A binder for this site on the SEC-C domain-containing protein from Bacillota faces a mixed chemical problem. The surface is mostly helical, with aromatic and aliphatic side chains lying among acidic ones, so covering the oily patches also means accommodating charged groups that would otherwise face water.

Target sequence: MAIYNDWQNLVENLTEEQSDYFRREYYDKEEALYKVVLGMYPKPLEGRFDQLCDEYDFEPVMFCGFIDGINSSLKTPYEMKKIRINSRLKFELDYEALYYNMLEAKADWLYNLPEWDAILSSEQRRAIVRKRNEEKRAVSTKIDRNAPCPCGSGKKYKKCCGANV

Starting nanobody: QVQLQESGGGLVQAGGSLRLSCAVSGSVSRIIAMGWYRQAPGKQREFVASITSRGNIKYRDSVKGRFTISRDNAKNTVYLQMNSLKPEDTAVYYCNARDYRGAPGFRIEVYWGQGTQVTVSS

A model of the two together, with the target as the first chain:
């Protein structure tokens, strides 16, 4: 059985209150591991799944969650359902993508880590912030799908001129 | 951008039935739960029913046995079959969806629909 299924089941069954408590505990472990990952720049963190769990004090289910979170920032993402306790992992990162993904997740405890200073200059980080802000501005200038259609039909945009958007 | 669209509300006589639908559209990652809430005039919004993507179901006690929640994962759609309707079931019914996104600092986004009116006449 895939460890990823256990992670998905854990997340699906959290109550709103349990979610806040669990996120705080998870965030502490996640932050500590990101400090290690960034501090090793440019060398990738690597090892067996179970050995990394032991070394960095992660339960296997939570470590699978960490991999799921960093996956879109890896040069070659893993197929999460194929990860096993004895899988060999190597976290070869696209660091600009990682920084961008931390911004998208609003993970200020991660994108403000001082370990970033040795990886991306202040200018590079500001450029990524500007790029994200420009992309968000372009999305926000699109017509609200629920707003009245600008053609004057009286229909919502999504049911008129925007039906296939 | 994610949107939820409720449908199936309307006017029905006491003892009658309605079936609500809620479809999720837009850029979602993984809908892990969907549910129904309702709000009558002058009252606080209250939980009605929920279903997770793995099929775990919860109901408000006052609707248990009369309402049935179900889902179609392929369509990201949740349904609420409401039987034996009573005037006290009159409310605006809202659906919500919880969307899990794998990310640094993982996120669960919660989206709400605009609501559909259910009116039960005596």
């Amino acid at each position: 059985m895939a460890i990823y299924n256990d992670w998905q089941n854990l997340v699906e069954n959290l109550t709103e209150e349990q979610s806040d408590y669990f996120r705080r505990e998870y965030y502490d472990k996640e932050e500590a591991l990101y400090k290690v990952v960034l501090g090793m720049y440019p060398k990738p963190l690597e090892g067996r799944f179970d050995q990394l769990c032991d070394e960095y004090d992660f339960e296997p289910v939570m470590f699978c969650g960490f991999i799921d979170g960093i996956n879109s920032s890896l040069k070659t993402p893993y197929e999460m359902k194929k990860i096993r306790i004895n899988s060999r992992l190597k976290f070869e990162l696209d660091y600009e993508a990682l920084y961008y993904n931390m911004l998208e997740a609003k993970a200020d405890w991660l994108y403000n880590l001082p370990e970033w200073d040795a990886i991306l200059s202040s200018e590079q980080r500001r450029a990524i912030v500007r790029k994200r802000n420009e992309e968000k501005r372009a999305v926000s200038t699109k017509i609200d799908r629920n707003a009245p259609c600008p053609c004057g039909s009286g229909k919502k945009y999504k049911k008129c001129c925007g039906a296939n958007v | 951008q994610v949107q939820l669209q409720e449908s199936g509300g309307g006017l029905v006589q006491a003892g009658g039935s309605l079936r609500l639908s809620c479809a999720v559209s837009g850029s979602v990652s993984r809908i892990i739960a969907m549910g129904w809430y309702r709000q009558a005039p002058g009252k606080q919004r209250e939980f009605v029913a929920s279903i997770t993507s793995r099929g775990n179901i919860k109901y408000r006690d006052s609707v248990k046995g009369r309402f049935t929640i179900s889902r179609d994962n392929a369509k990201n759609t949740v349904y609420l079959q409401m039987n034996s309707l009573k005037p006290e079931d009159t409310a605006v019914y809202y659906c919500n969806a919880r969307d899990y996104r794998g990310a640094p600092g993982f996120r669960i986004e919660v989206y709400w629909g605009q609501g559909t009116q259910v009116t039960v006449s005596s």

Residues are numbered sequentially along each chain, not by an antibody scheme. All structures and outcomes here are computed predictions, not laboratory measurements. Each mutant is made from and compared with the reference, the best design so far, which at first is the starting nanobody.

What does G105K/R107T/I108W do in CDR3? The backbone of G105 hydrogen-bonds to target E30, and I108 rests on target V11. R107 bonds to the backbone of target A105, though it lies near the target's positively charged R23 and K106.

Result: The modelled interface deteriorates sharply, and the mutant cannot be placed reliably on the target. Larger side chains at 105 and 108 may crowd the loop, but no single replacement can be blamed.

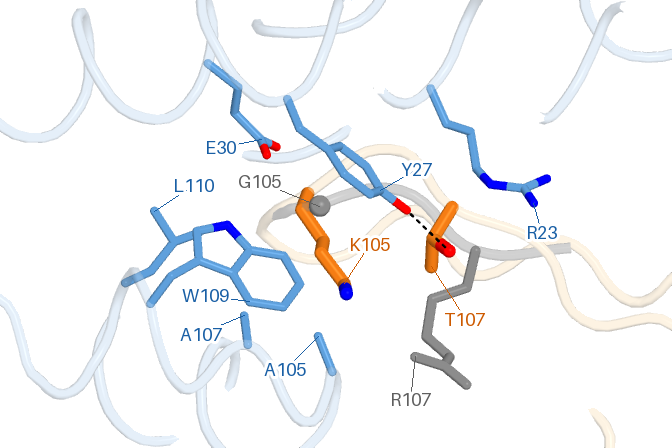
G105K/R107T near target R23, E30 and A105, with old side chains gray, new ones orange and target residues blue. Dashes in these pictures mark polar contacts in a single prediction; the text counts only contacts that most of the models share.

How does R30T/P104W fare? R30 in CDR1 only grazes target Q8, while P104 in CDR3 sits against target Y34, N101 and M102.

Result: The modelled interface deteriorates. T30 has no lasting partner, while W104 reaches additional target residues, including L98 and L110, and hydrogen-bonds to Y34. The nanobody shifts, however, and its Y100 loses a hydrogen bond to target W7, while packing on target Y26 and V11 is reduced. The large ring may gain its contacts at its neighbours' expense.

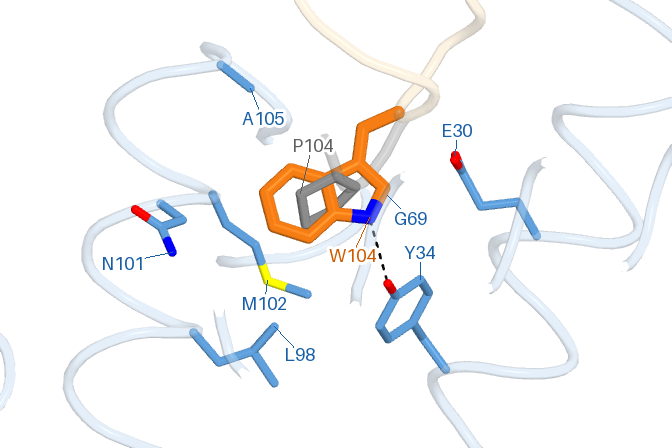
P104W among target Y34, L98, N101 and M102.

What follows from Y100F/P104N? In CDR3, Y100 hydrogen-bonds to target W7 and D68 and lies against W7 and V11. P104 covers the patch around target M102.

Result: A large deterioration of the modelled interface follows, with no dependable pose. Removing the tyrosine hydroxyl and putting an amide on a largely nonpolar patch are both plausible costs.

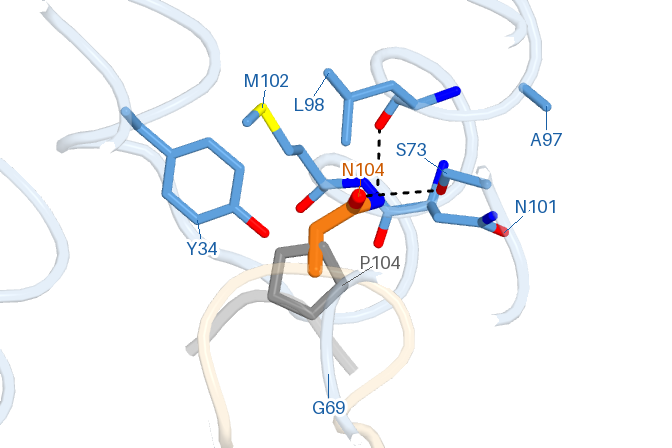
P104N beside target Y34, N101 and M102.

What about R54M/G102S/I108L? R54 in CDR2 hydrogen-bonds to target N9 and leans on E12. In CDR3, G102 brushes target D68 and G69, and I108 meets target V11.

Result: The modelled interface is essentially unchanged, so the reference stays. M54 still touches target E12 but lacks the bond to N9. S102 hydrogen-bonds to target D68, and L108 keeps target V11 while adding a backbone bond to target R23. Gains and losses may cancel.

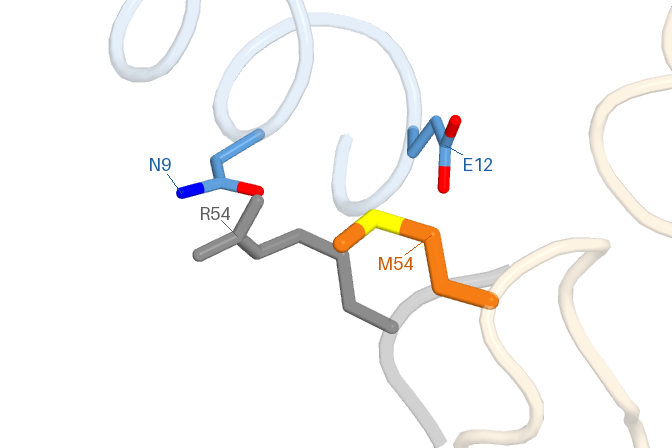
R54M with target N9 and E12.

How does R30F/I32F/Y100M compare? In CDR1, R30 skims target Q8 and I32 lies on target V11 and E12. Y100 supplies hydrogen bonds to target W7 and D68.

Result: Here the modelled interface deteriorates, and the pose is uncertain. Methionine cannot reproduce the tyrosine's hydrogen bonding, although the new rings could also contribute.

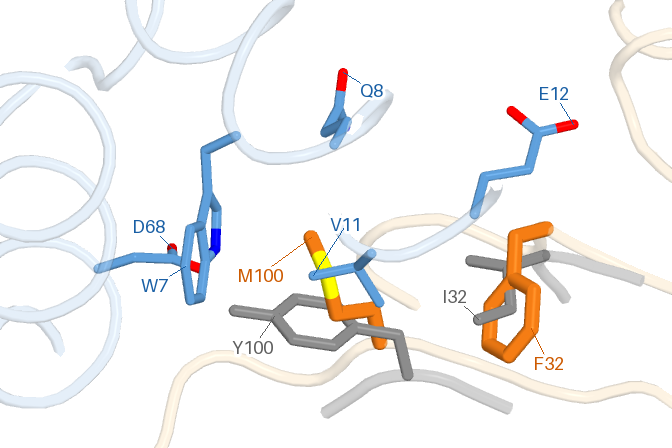
Y100M and I32F near target W7, V11, E12 and D68.

What is the effect of S53G/I57T/A103P? In CDR2, S53 hydrogen-bonds to target E12 and I57 has no regular partner. A103 in CDR3 lightly touches target E30, D68, G69 and A105.

Result: The modelled interface deteriorates greatly, leaving no trustworthy arrangement to inspect. The missing serine hydroxyl or proline's restriction of the backbone could be responsible.

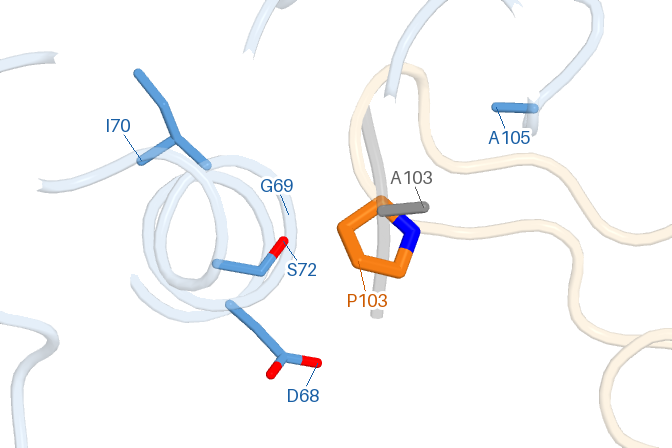
A103P beside target D68, G69 and A105.

What happens with G105Q/F106P? G105 reaches target E30 through its backbone. F106 nestles among target W7, F22, R23 and Y26, with a backbone hydrogen bond to R23.

Result: The modelled interface improves, and this mutant becomes the reference. In a shifted pose, Q105 hydrogen-bonds to target E30 and W109 and lies against Y27 and L110. P106 contacts target W7, G65 and G69, and its backbone bonds to Y27. Glutamine's amide probably suits this mix of acidic and aromatic groups, and proline may help shape the loop, but their contributions cannot be separated.

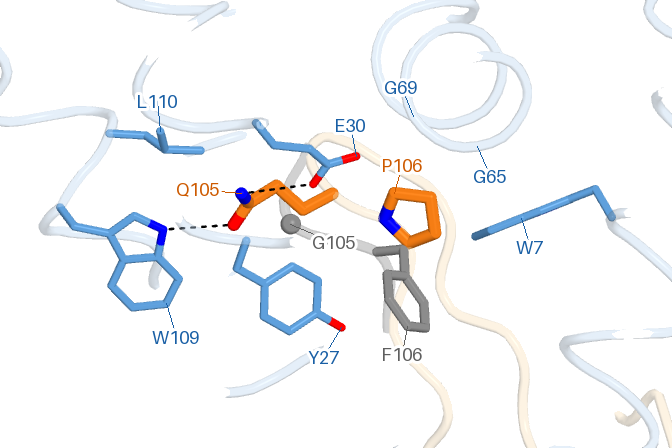
G105Q/F106P with target W7, Y27, E30, G69 and W109.

What does I32N do alone? It puts a polar amide where the CDR1 isoleucine touches target V11 and E12.

Result: The modelled interface deteriorates severely. N32 retains target E12 but not V11, and binder R54 leaves target Q8, while CDR3 gains some packing. These modest changes hardly explain so large an effect; the cost of partly burying an unpaired amide is one possibility.

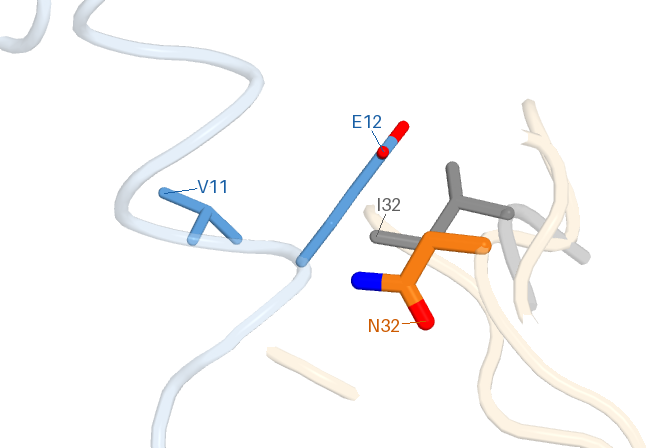
I32N next to target V11 and E12.

Where does I32G/P104A/P106D lead? I32 covers target V11 and E12, P104 contacts target N101, M102, A105 and L110, and P106 sits on target W7, G65 and G69.

Result: It leads to a steep deterioration of the modelled interface, without a credible pose. The smaller residues remove nonpolar surface, and aspartate may be repelled by target E30 and D68.

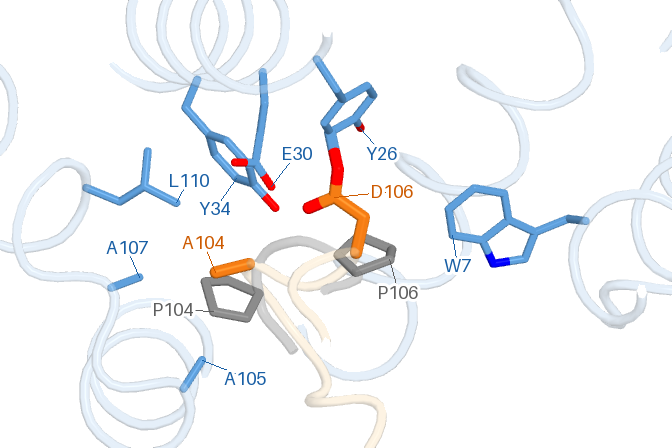
P104A/P106D near target W7, Y26, E30 and Y34.

How does CDR3 respond to A103G/P106I? A103 now rests on target N101, while P106 supplements its packing around target W7 with a backbone bond to target Y27.

Result: The modelled interface deteriorates. G103 makes a backbone hydrogen bond with target G69, and I106 keeps target W7 and G69 but lacks the bond to Y27. Binder P104 and Q105 both leave target L110, suggesting that the loop is seated less well.

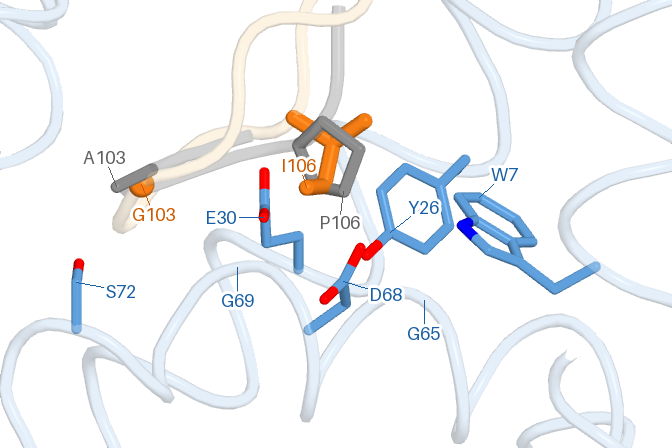
A103G/P106I with target W7, G65, D68 and G69.

What comes of R107V by itself? In the reference, this CDR3 arginine lies against target A105.

Result: With valine, the modelled interface deteriorates. V107 only brushes target R23 and Y27, binder Q105 loses its hydrogen bond to target W109, and the loop again leaves target L110. Arginine's longer reach may help hold the neighbouring residues in place.

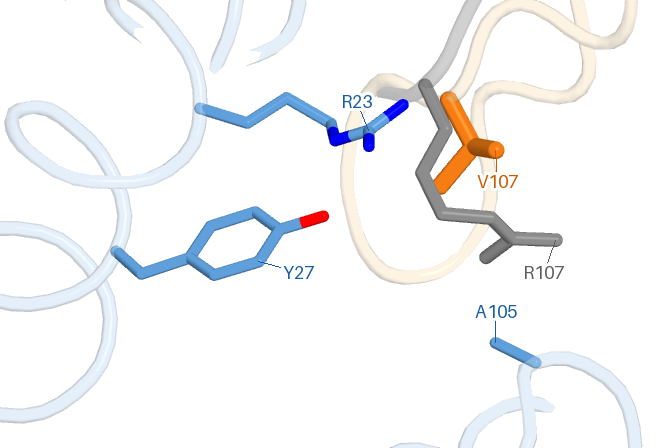
R107V near target R23, Y27 and A105.

How does R54K/Y100W/R107Y turn out? R54 touches target Q8, hydrogen-bonds to N9 and forms a salt bridge with E12. Y100 bonds to target W7 and D68, and R107 meets target A105.

Result: The modelled interface deteriorates heavily, and no reliable placement emerges. Lysine preserves the charge and tryptophan the aromatic character, so exact shape and hydrogen-bond geometry may matter, as may the loss of arginine at 107.

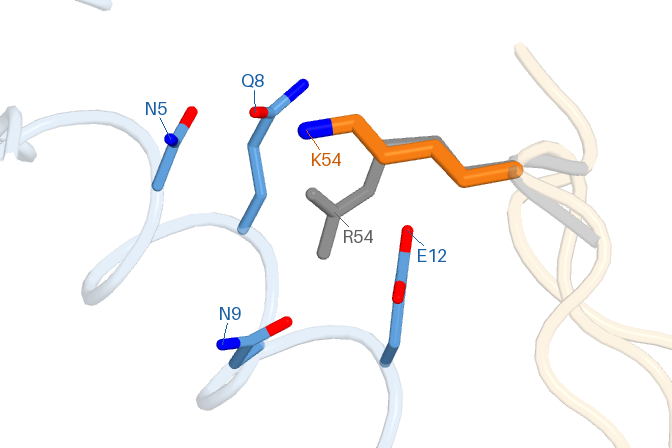
R54K, overlaid on the reference pose, with target Q8, N9 and E12.

And N56H/Y100K/P106S? N56 in CDR2 has only glancing contact with target N9 and E12. Y100 engages target W7, V11 and D68, and P106 also adjoins target W7.

Result: There is a major deterioration in the modelled interface, and the contacts cannot be read with confidence. Exchanging both rings near target W7 for polar side chains probably sacrifices useful packing.

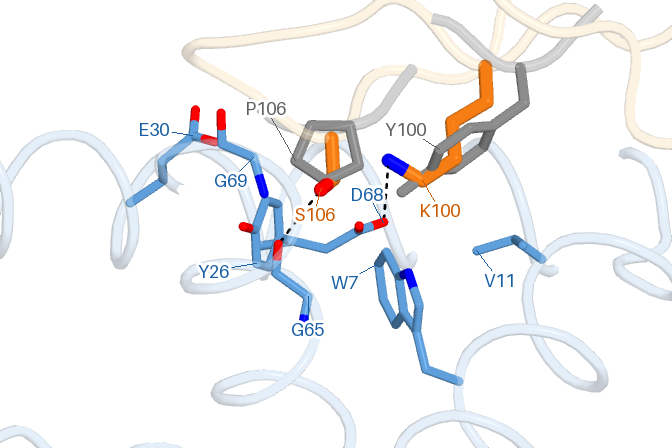
Y100K/P106S among target W7, V11, Y26 and D68.

What does I32V/G102P/P106M bring? I32 rests on target V11 and E12, G102 scarcely reaches target G69, and P106 lies against target W7, G65 and G69.

Result: The modelled interface improves, and all three replacements pass into the reference. V32 touches target E12, P102 settles on target D68, and M106 reaches target W7, F22 and Y26 while its backbone bonds to E30. Flexible, nonpolar methionine plausibly suits this aromatic cluster, though it cannot take sole credit. Like asparagine, valine at 32 gives up target V11, hinting that nonpolar character matters more there than that particular contact.

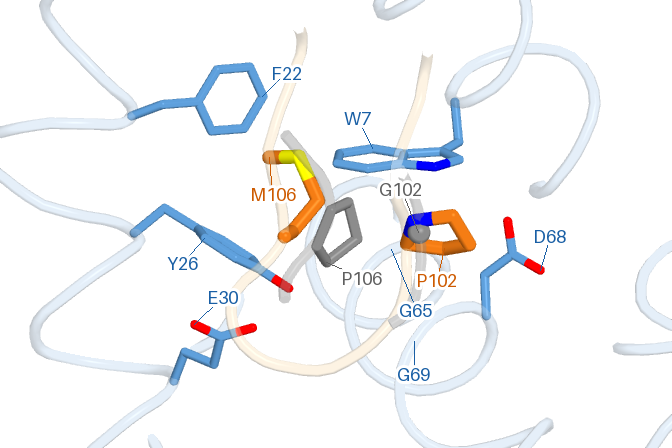
G102P/P106M with target W7, F22, Y26 and D68.

What happens with V110D? This CDR3 valine makes no sustained contact with the target.

Result: The modelled interface improves, making this mutant the reference. D110 has no consistent target partner either, so the contacts do not explain the gain.

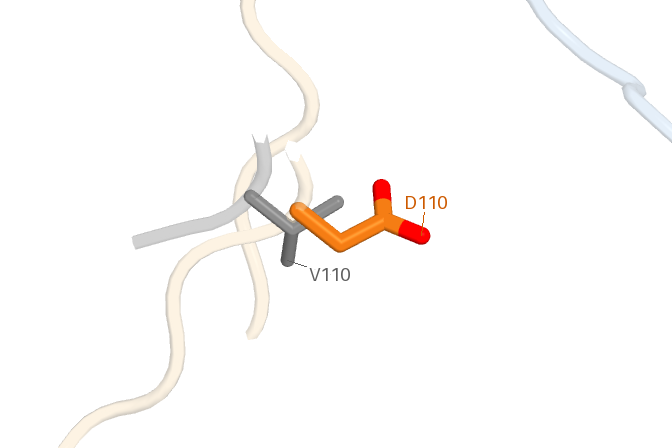
V110D, with no target residue close enough to draw.

How does K58E/P102L/P104E fare? K58 in CDR2 hydrogen-bonds to target N13, P102 touches target D68, and P104 fits against target Y34, L98, N101 and M102.

Result: The modelled interface deteriorates strongly, with no convincing pose. Added negative charge facing an acidic site is a likely burden, and removing both prolines may loosen the loop.

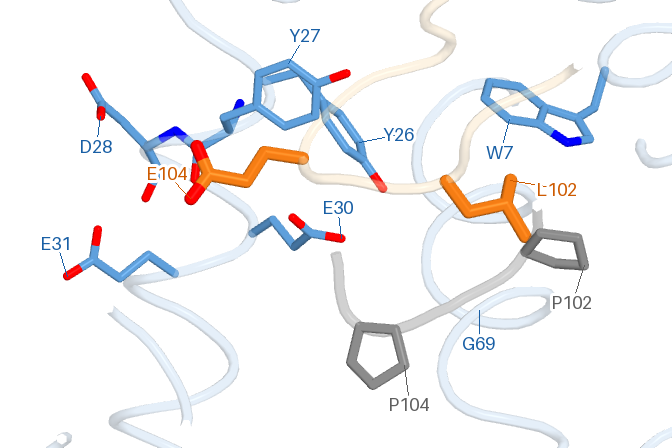
P102L/P104E, overlaid on the reference pose, with target W7, Y27, D28, E30 and E31.

The best design overall carries I32V/G102P/G105Q/F106M/V110D. Its modelled interface is confidently predicted and greatly improved over the start.

Final sequence: QVQLQESGGGLVQAGGSLRLSCAVSGSVSRIVAMGWYRQAPGKQREFVASITSRGNIKYRDSVKGRFTISRDNAKNTVYLQMNSLKPEDTAVYYCNARDYRPAPQMRIEDYWGQGTQVTVSS

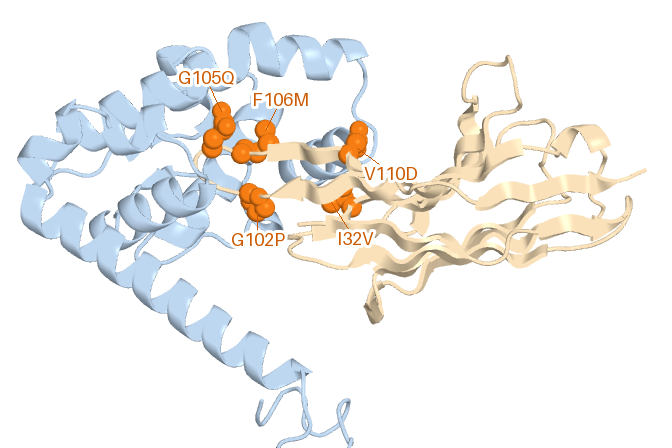
The final complex, with the target pale blue, the nanobody pale orange and side chains that differ from the start as orange spheres.

What, then, does this target want from a binder? The predictions favor a CDR3 that combines close nonpolar packing with well-placed hydrogen bonds. Tyrosine at 100 links target W7 and D68, while compact prolines at 102 and 104 cover target D68 and the patch around Y34 and M102. Glutamine at 105 lies by target E30 and W109, methionine at 106 meets the aromatic cluster, arginine at 107 reaches the backbone of target A105, and an aliphatic residue at 108 covers target V11.

Outside CDR3, the favored design has an aliphatic side chain at 32 and basic residues facing polar partners: R30 with target D68, R54 with target E12, and K58 with target N13. Aspartate at binder position 110 is favored for reasons that remain unclear.

Single replacements argue against asparagine at 32 and valine at 107. More tentatively, because the evidence comes from combined replacements, the predictions disfavor giving up Y100 or P104, or placing acidic side chains at binder positions 58, 104 and 106.